# Substitutions in a nanobody designed against a DUF4303 domain-containing protein

Target, a DUF4303 domain-containing protein (possibly one domain of it): MLAGRALSAKSHLDTQTGWVIALSEPYSALLRLQLRHEDLSRWLAAPLPSPSRWSDWRCIAGPWRLGNGECLASSSDEALDELLIACQALLARYPDNRAALKAFLASAQAENIQVAAYDRTGTHFVAGSLTYSESLYDLIAFLAVARGAADFLKAGDHGVALVHDYLWAEEGERETVAAIALAGQGESGFLSSTDLDTAAAPFDALVEAMLEAEDDPAFQPRNQLDQL

Starting nanobody, numbered sequentially along the chain: QVQLVESGGGLVQAGGSLRLSCAASGRTSSLYAMGWFRQAPGKERESVAAIILRQGLTHYADSVKGRFTISRDNSKNTVYLQMNSLKPEDTAVYYCAASKGLRIVRRSKIDYWGQGTQVTVSS

Co-folded model of the target and the binder:
């Protein structure tokens, strides 16, 4: 059965006032970067990228509906451009990537289960929420911010941005909606379907830790964005 | 080990209500999630409702949204399924399920099952 989970009519774009009947279940959105703390701090202080910098957004999986009714996967360039302009307008509200990430994680849906932390020993940063959003609009905003981090990765550094359904995907349903590999020199690209299961693997321990916070203080969700 | 014990099933007229309970005992601190599945004769066991225990996040199958409500009482290690506006197609054996992981709606990922309780809705 694919009832309601399959990017239902409730997945259409948020027009600020048009949401009337949609009961939706948010996706998880997670980012992992392997990079030096200095480079992380520079990225967090940098201005946001424009989503129009990339042309591959149709790779986001599922039958997403755009504001004009077109499916994302087969959308016209005009409809896609309109979507990306709207995403850019929202991102323009934030002076830097730190402010954007703080706002994403403080949203009513996301705040329940979130993380933003740097591990100096392992030299990696993780950020995200298990209950981020069901809106294609918000998913692109998160992924665009994450992809901008590639400008701050050195040779050998890398990252993964993941939009994934950790909570509610039924047997046989797609779990990963988007997985983007990040590499140095500003490079990023969607991972192929054969790589999707391995894209989530680096997050497994983190996700378990986020859920065990009540039982183990070392696993308490943390948001360190103000200190990074 | 975790053991799950359901109660509250029975026979009810269409349009009526029932409340199922599932009490968990044993090493319940290892559980992340609990839920309810059901199995009608000749059909596969399907997810009905689920709850993430610490956060209280809930999920419902489309066929029961608006009619069924899952809830928890963590002090008693118990989850409940309030079933309202029952229909003959709700007739099934209802199973409590518990998982040490997140994917409580995936039958193959369930770590513990209850014995099941029959719900029969007559027309």
């Amino acid at each position: 059965m694919l009832a309601g989970r399959a990017l239902s009519a409730k997945s259409h774009l948020d027009t600020q006032t048009g949401w009337v009947i949609a009961l939706s279940e948010p996706y998880s959105a997670l980012l992992r970067l392997q990079l030096r703390h200095e480079d992380l701090s520079r990225w967090l202080a940098a201005p946001l990228p424009s989503p129009s910098r990339w042309s591959d957004w149709r790779c986001i999986a599922g039958p997403w509906r755009l504001g004009n009714g077109e499916c994302l996967a087969s959308s016209s360039d005009e409809a896609l451009d309109e979507l990306l302009i709207a995403c850019q307008a929202l991102l323009a509200r934030y002076p830097d990537n730190r402010a954007a990430l703080k706002a994403f994680l403080a949203s009513a849906q996301a705040e329940n289960i979130q993380v933003a932390a740097y591990d100096r020993t392992g030299t990696h940063f993780v950020a995200g929420s298990l209950t981020y959003s069901e809106s294609l609009y918000d998913l692109i905003a998160f992924l665009a911010v994450a992809r901008g981090a590639a400008d701050f990765l050195k040779a050998g550094d890398h990252g993964v941005a993941l939009v994934h359904d950790y909570l509610w995907a039924e047997e046989g349903e797609r779990e990963t909606v988007a997985a983007i590999a990040l590499a140095g020199q500003g490079e990023s690209g969607f991972l192929s379907s054969t790589d999707l299961d391995t894209a989530a693997a680096p997050f497994d321990a983190l996700v378990e830790a986020m859920l065990e916070a009540e039982d183990d203080p070392a696993f308490q969700p943390r948001n360190q964005l103000d200190q990074l | 080990q975790v053991q799950l014990v359901e109660s509250g099933g029975g026979l009810v007229q269409a349009g009526g209500s029932l409340r199922l309970s599932c009490a968990a005992s044993g090493r319940t601190s290892s559980l992340y999630a609990m839920g309810w599945f059901r199995q009608a004769p000749g059909k596969e066991r399907e997810s009905v409702a689920a709850i993430i225990l610490r956060q209280g996040l809930t999920h419902y199958a489309d066929s029961v949204k608006g009619r069924f409500t899952i809830s928890r009482d963590n002090s008693k290690n118990t989850v409940y399924l309030q079933m309202n506006s029952l229909k003959p197609e709700d007739t099934a054996v209802y199973y409590c399920a518990a998982s040490k992981g997140l994917r409580i709606v995936r039958r193959s990922k369930i770590d513990y099952w209850g014995q099941g309780t029959q719900v029969t809705v007559s027309s």

Nothing here was measured: all structures and effects on binding are computed predictions.

## 1. Position 106

The first variant puts phenylalanine in place of the binder's Arg106, in CDR3. The arginine forms a salt bridge with target Glu175, lies against Glu170 and Glu171, and hydrogen-bonds to the backbone of Ala169 and Glu173.

In the prediction, this seems to hurt binding, so the starting design remains the parent, the best design so far. The variant cannot be placed reliably. An uncharged ring is probably a poor partner for this acidic loop.

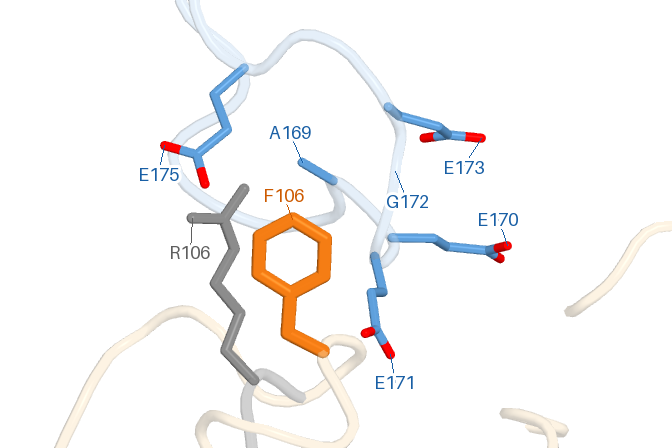
Phenylalanine in place of Arg106 beside target Glu170, Glu171 and Glu175, with the old side chain gray, the new one orange and target residues blue. Here and below, any dashes link polar atoms that lie close in one sampled model; the text counts only contacts that most of the models share.

## 2. Position 57

Tyrosine goes in place of Leu57, a CDR2 residue that grazes target Ile113, Thr131, Leu167 and Trp168.

Swapped into the parent, it impairs predicted binding and is dropped. No dependable pose emerges; the ring may be too bulky for this largely nonpolar site.

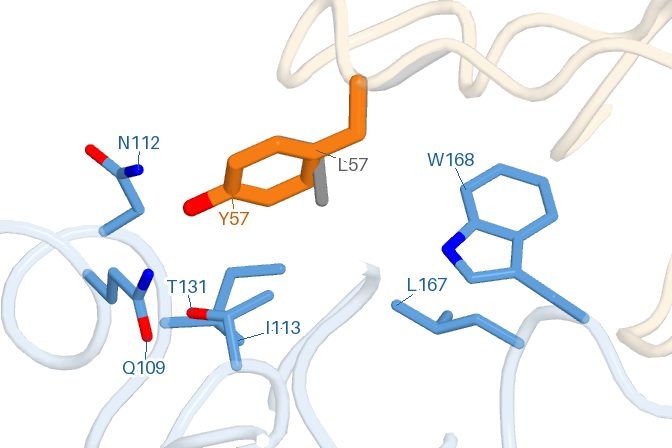
Tyrosine in place of Leu57, overlaid on the parent's pose, with target Ile113, Thr131, Leu167 and Trp168.

## 3. Position 57

This variant has phenylalanine in place of the same leucine, near target Ile113 and Trp168.

The predicted effect on binding is a reduction, and leucine stays. The pose is again uncertain. Since phenylalanine lacks tyrosine's hydroxyl, the ring itself is the likely obstacle.

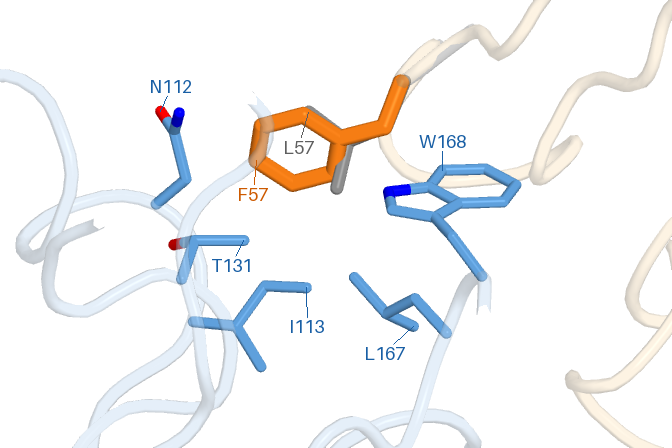
Phenylalanine in place of Leu57, overlaid on the parent's pose, with target Ile113, Thr131, Leu167 and Trp168.

## 4. Position 50

Tyrosine goes in place of CDR2's Ala50, which just reaches target Trp168.

The predicted binding outlook is strongly negative, so alanine is retained. The complex has no trustworthy arrangement, perhaps because a large ring takes space that the target's tryptophan needs.

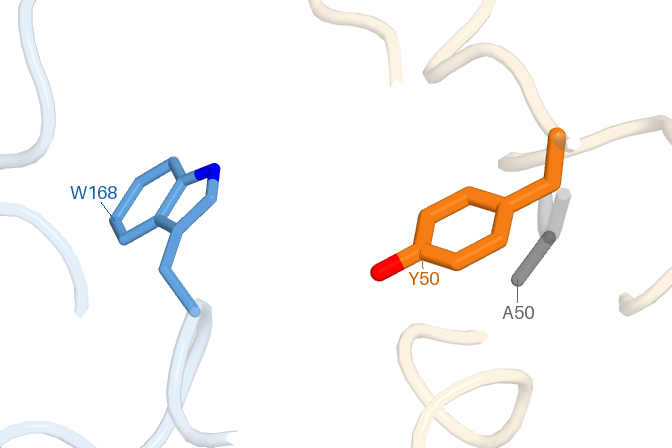
Tyrosine in place of Ala50, with target Trp168.

## 5. Positions 32 and 59

This variant combines arginine in place of Tyr32 (CDR1) with tryptophan in place of His59 (CDR2). The tyrosine rests on target Leu211 and Glu212, hydrogen-bonding to the latter. The histidine rests on target Trp168 and Glu25, with a hydrogen bond to Glu25.

Relative to the parent, the pair is predicted to bind better and becomes the new parent. Arg32 brushes target Glu212, while Trp59 lies against target Trp168 and Glu170. Charge complementarity and a broader aromatic surface could both help, but this variant cannot separate them.

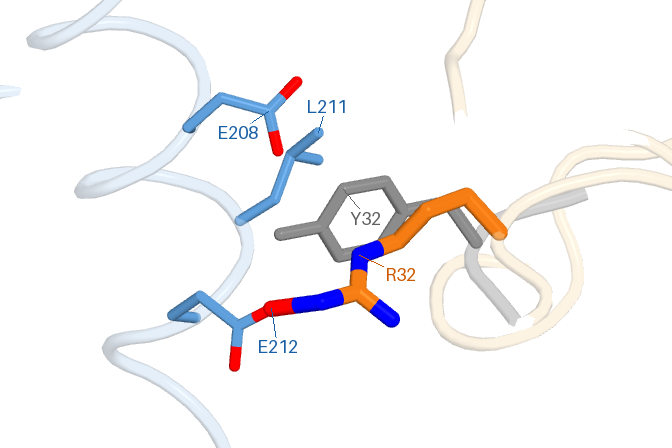
Arginine in place of Tyr32, with target Glu208, Leu211 and Glu212.

## 6. Position 32

Glycine goes in place of Arg32, which lightly touches target Glu212.

Predicted affinity is lower than the parent's, and arginine stays. The variant's placement is uncertain. Losing a positive charge near the acidic helix may matter, as may a more flexible CDR1.

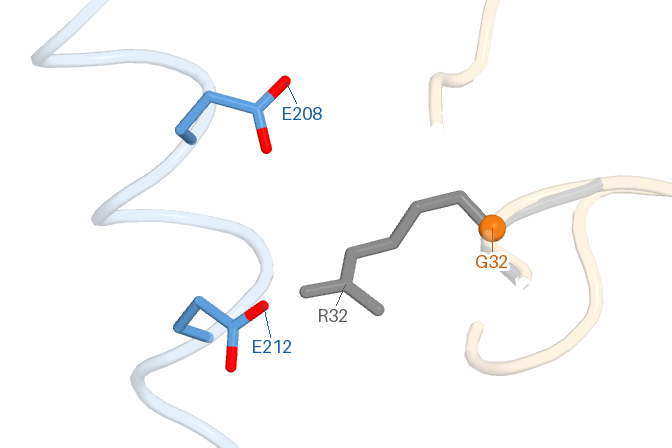
Glycine in place of Arg32, overlaid on the parent's pose, with target Glu208 and Glu212.

## 7. Position 59

Phenylalanine goes in place of Trp59, which contacts target Trp168 and Glu170.

This seems to weaken modelled binding and is not kept. Phe59 still meets target Trp168, along with Glu25, but its smaller ring presumably covers less surface.

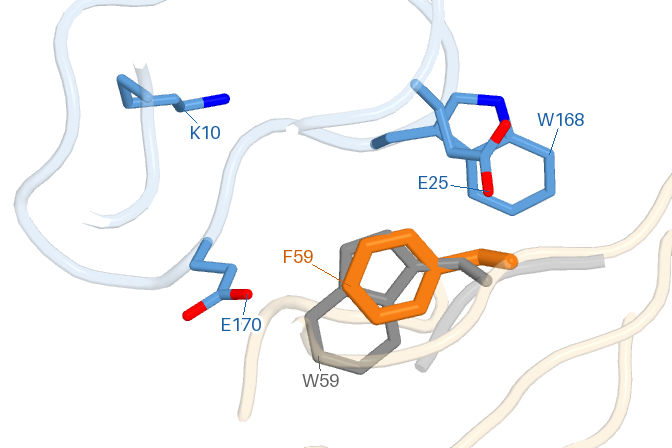
Phenylalanine in place of Trp59, with target Glu25, Trp168 and Glu170.

## 8. Positions 57, 105 and 107

Here valine goes in place of Leu57 and, in CDR3, methionine in place of both Val105 and Arg107. In the parent, Leu57 sits against target Thr131 and Trp168, Val105 against target Trp168 and Glu170, and the backbone of Arg107 hydrogen-bonds to target Glu171.

Together the substitutions boost predicted binding, and all three are carried forward. Val57 keeps the Thr131 contact, Met105 keeps both partners, and Met107 only skims Glu171. The binder's Arg106 loses its hydrogen bond to target Ala169. These contacts do not explain the gain, and no single substitution can be credited.

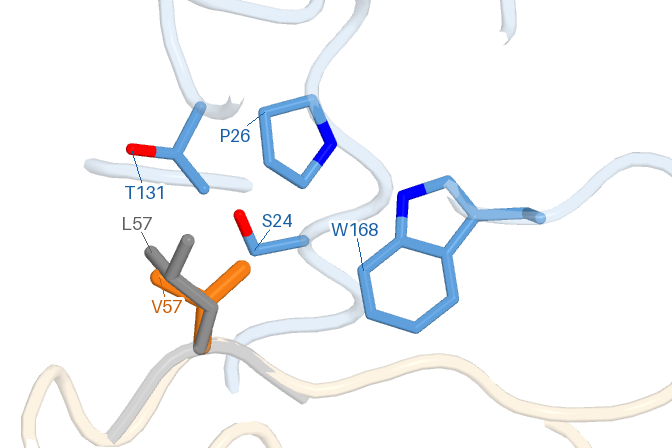
Valine in place of Leu57, with the parent overlaid on the new pose, near target Thr131 and Trp168.

## 9. Position 32

Serine goes in place of Arg32, now in light contact with target Leu211 and Glu212.

The computed effect is a large reduction in binding, so the parent stands. Ser32 makes no lasting contact with the target. It probably lacks both the reach and the charge for this helix.

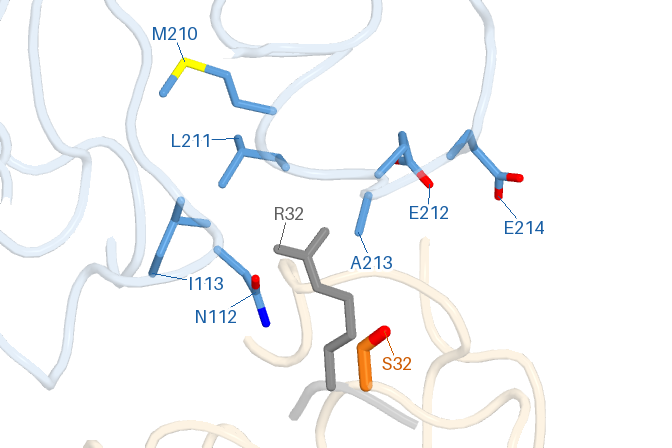
Serine in place of Arg32, with target Leu211, Glu212 and Glu214.

## 10. Position 101

Arginine goes in place of Gly101, a CDR3 residue with no consistent target contact.

The modelled outlook for binding is strongly negative, and glycine stays. Arg101 finds no stable partner either, and the pose shifts, bringing the binder's Arg54 against target Asp215. The loop may depend on glycine's small size or backbone freedom.

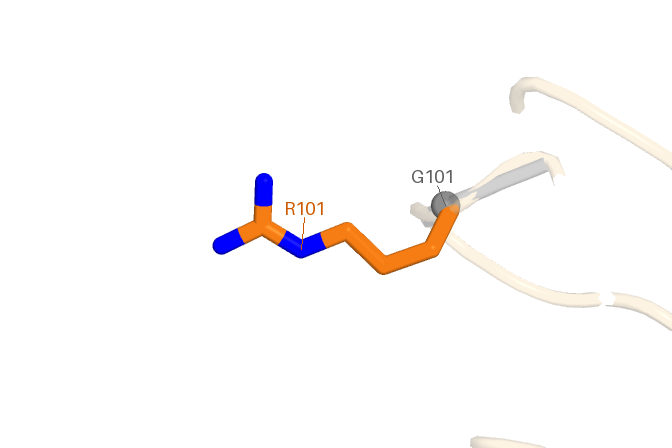
Arginine in place of Gly101, with the parent overlaid on the new pose and no target residue close enough to draw.

## 11. Position 59

Tyrosine goes in place of Trp59, which in this parent lies against target Glu25 and Trp168.

The variant is expected to bind worse than the parent and is set aside. Tyr59 keeps both contacts and adds a hydrogen bond to target Glu170. As with phenylalanine, the result suggests that tryptophan's breadth matters, here more than an extra polar bond.

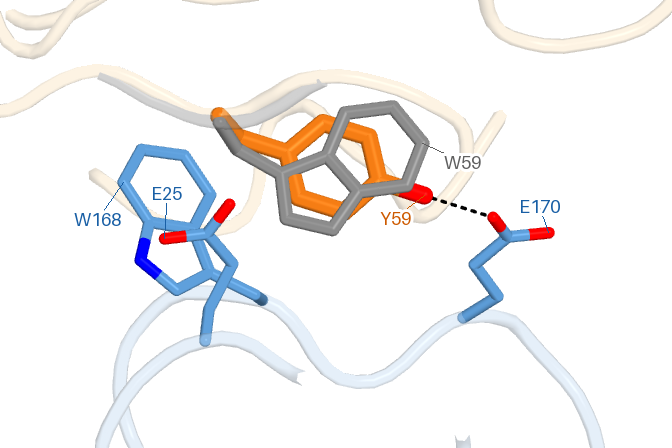
Tyrosine in place of Trp59, with the parent overlaid on the new pose, near target Glu25, Trp168 and Glu170.

## 12. Positions 32 and 102

This variant has glutamate in place of Arg32 and isoleucine in place of CDR3's Leu102. The arginine grazes target Leu211 and Glu212; the leucine nestles against target Leu167 and Leu211.

Computed affinity is lower, and neither substitution is kept. Glu32 sits near target Glu208 and Glu212, while Ile102 trades target Leu167 for Tyr166. The binder's Gln55 gains a hydrogen bond to the backbone of target Leu211. Repulsion between like charges is plausible, though isoleucine may contribute too.

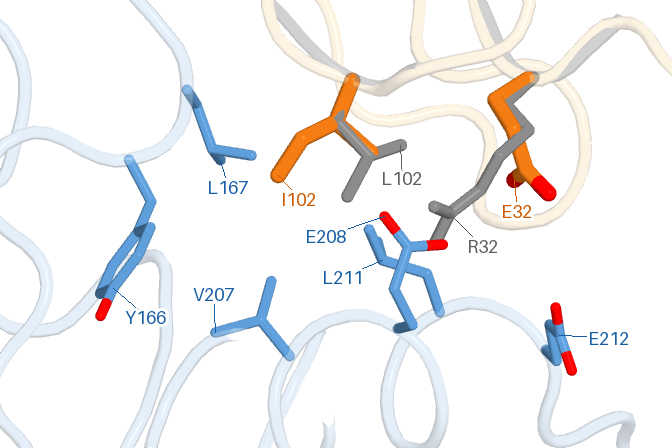
Glutamate in place of Arg32 and isoleucine in place of Leu102, with the parent overlaid on the new pose, near target Tyr166, Leu167, Glu208, Leu211 and Glu212.

## 13. Positions 32, 52 and 107

Lysine goes in place of Arg32, phenylalanine in place of Ile52 (CDR2), and aspartate in place of Met107. Ile52 presses on target Trp168, whereas Arg32 only brushes target Leu211 and Glu212, and Met107 target Glu171.

The combination seems to hurt predicted binding badly and is discarded. It yields no reliable pose. Crowding at Trp168 or repulsion from Glu171 could be responsible, and lysine cannot be excluded.

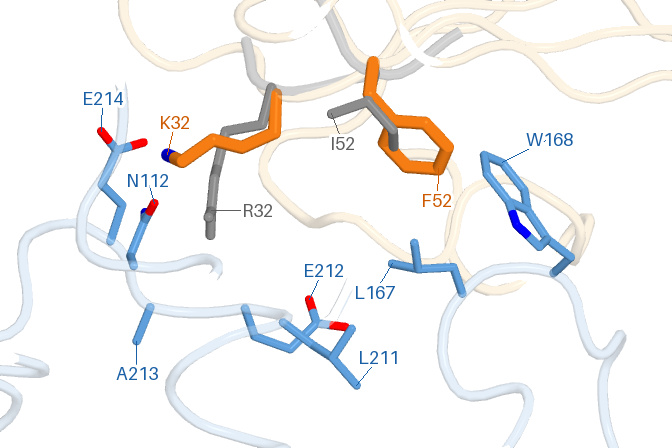
Lysine in place of Arg32 and phenylalanine in place of Ile52, overlaid on the parent's pose, with target Trp168, Leu211 and Glu212.

## 14. Position 32

The original tyrosine goes in place of Arg32, at the edge of target Leu211 and Glu212.

Swapped into the parent, it impairs modelled binding, so arginine remains. Tyr32 hydrogen-bonds to target Glu212, and the binder's Gln55 to the backbone of target Leu211. This reversion isolates a preference for arginine, suggesting that its charge outweighs a neutral hydrogen bond.

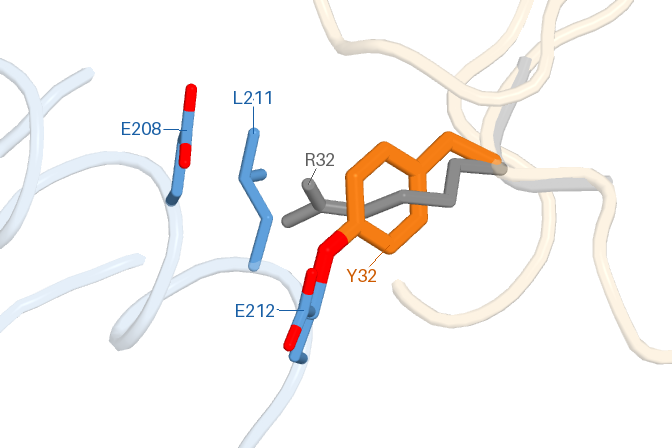
Tyrosine in place of Arg32, with the parent overlaid on the new pose, near target Glu208, Leu211 and Glu212.

## 15. Positions 32, 54 and 108

This variant has lysine in place of Arg32, tyrosine in place of Arg54 (CDR2), and glycine in place of Ser108 (CDR3). Arg32 skims target Leu211 and Glu212, Arg54 skims target Glu214, and Ser108 hydrogen-bonds to target Glu171.

The predicted effect is a steep reduction in binding, and the parent is unchanged. Lys32 just reaches target Glu212 and Tyr54 target Asp215, while Gly108 bonds to Glu171 through its backbone. Losing a positive charge and a hydroxyl beside acidic residues may be costly, but the individual effects are unresolved.

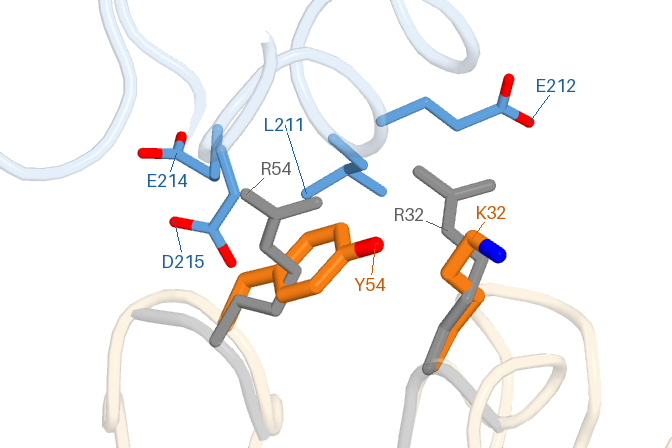
Lysine in place of Arg32 and tyrosine in place of Arg54, with the parent overlaid on the new pose, near target Glu212, Glu214 and Asp215.

## 16. Position 102

Tyrosine goes in place of Leu102, which rests on target Leu167 and Leu211.

The predicted binding outlook is positive, making this variant the parent. Tyr102 contacts target Tyr166, Val207 and Leu211, probably covering this hydrophobic patch more fully. The pose shifts: the binder's Gln55 settles against target Leu211 and hydrogen-bonds to its backbone, while Val57 leaves target Thr131.

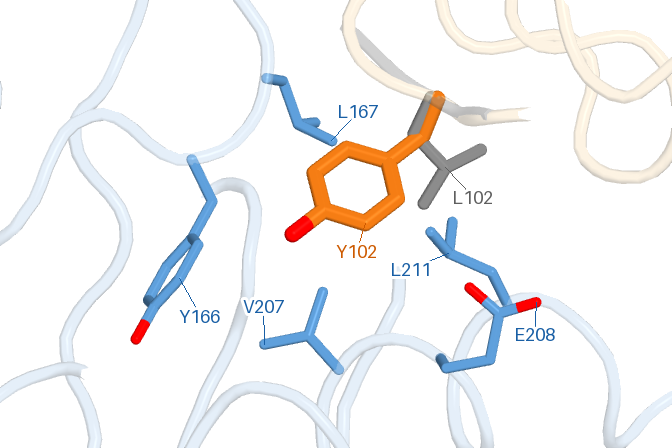
Tyrosine in place of Leu102, with the parent overlaid on the new pose, near target Tyr166, Leu167, Val207 and Leu211.

## 17. Position 99

Alanine goes in place of Ser99, a CDR3 residue with no persistent target contact.

Relative to the parent, the variant is predicted to bind better and is kept. Ala99 also stays clear of the target, but the binder's Tyr102 gains contact with target Leu167. The benefit may be indirect, through the loop's shape.

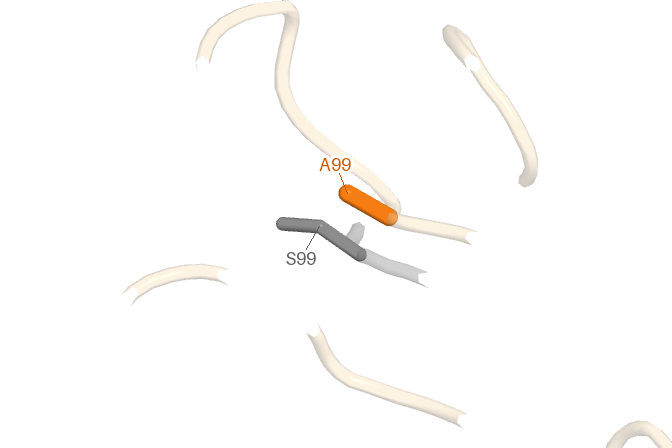
Alanine in place of Ser99, with no target residue close enough to draw.

## What the predictions favor

Variant 17 is the best overall, with a confidently modelled interface and far better predicted binding than the start. It carries Arg32, Val57, Trp59, Ala99, Tyr102, Met105 and Met107.

Final sequence: QVQLVESGGGLVQAGGSLRLSCAASGRTSSLRAMGWFRQAPGKERESVAAIILRQGVTWYADSVKGRFTISRDNSKNTVYLQMNSLKPEDTAVYYCAAAKGYRIMRMSKIDYWGQGTQVTVSS

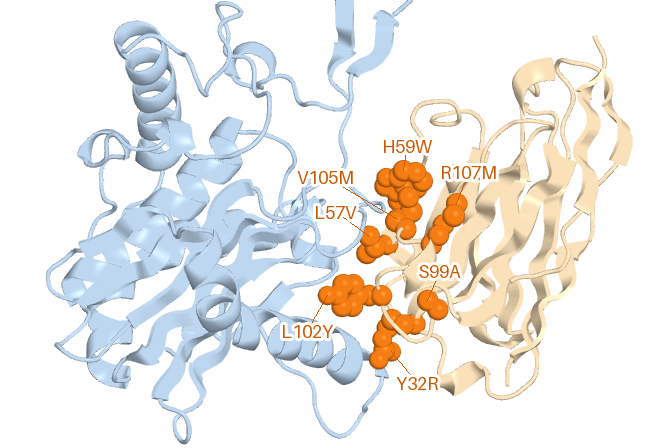
The final complex, with the target pale blue, the binder pale orange and the side chains that differ from the start as orange spheres.

The predictions favor a nonpolar cradle for target Trp168, formed by the binder's Ala50, Ile52, Val57, Trp59 and Met105. Position 59 prefers tryptophan to smaller rings, while 50 and 57 suit compact aliphatic side chains. The neighboring patch of target Tyr166, Leu167, Val207 and Leu211 favors tyrosine at binder position 102.

Around this core, the acidic target appears to want positive charges and hydrogen-bond donors. In the final model, binder Arg32 forms a salt bridge with target Glu212, Arg103 and Arg106 with Glu175, and framework Lys65 with Glu25. Binder Ser47 and Ser108 hydrogen-bond to target Glu170 and Glu171, respectively.

The predictions argue against the rings tried at binder positions 50, 57 and 106, against giving up Arg32, and probably against acidic residues facing the target's glutamates. Positive charge does not help everywhere, however: within CDR3, they favor glycine over arginine at 101, along with alanine over serine at 99.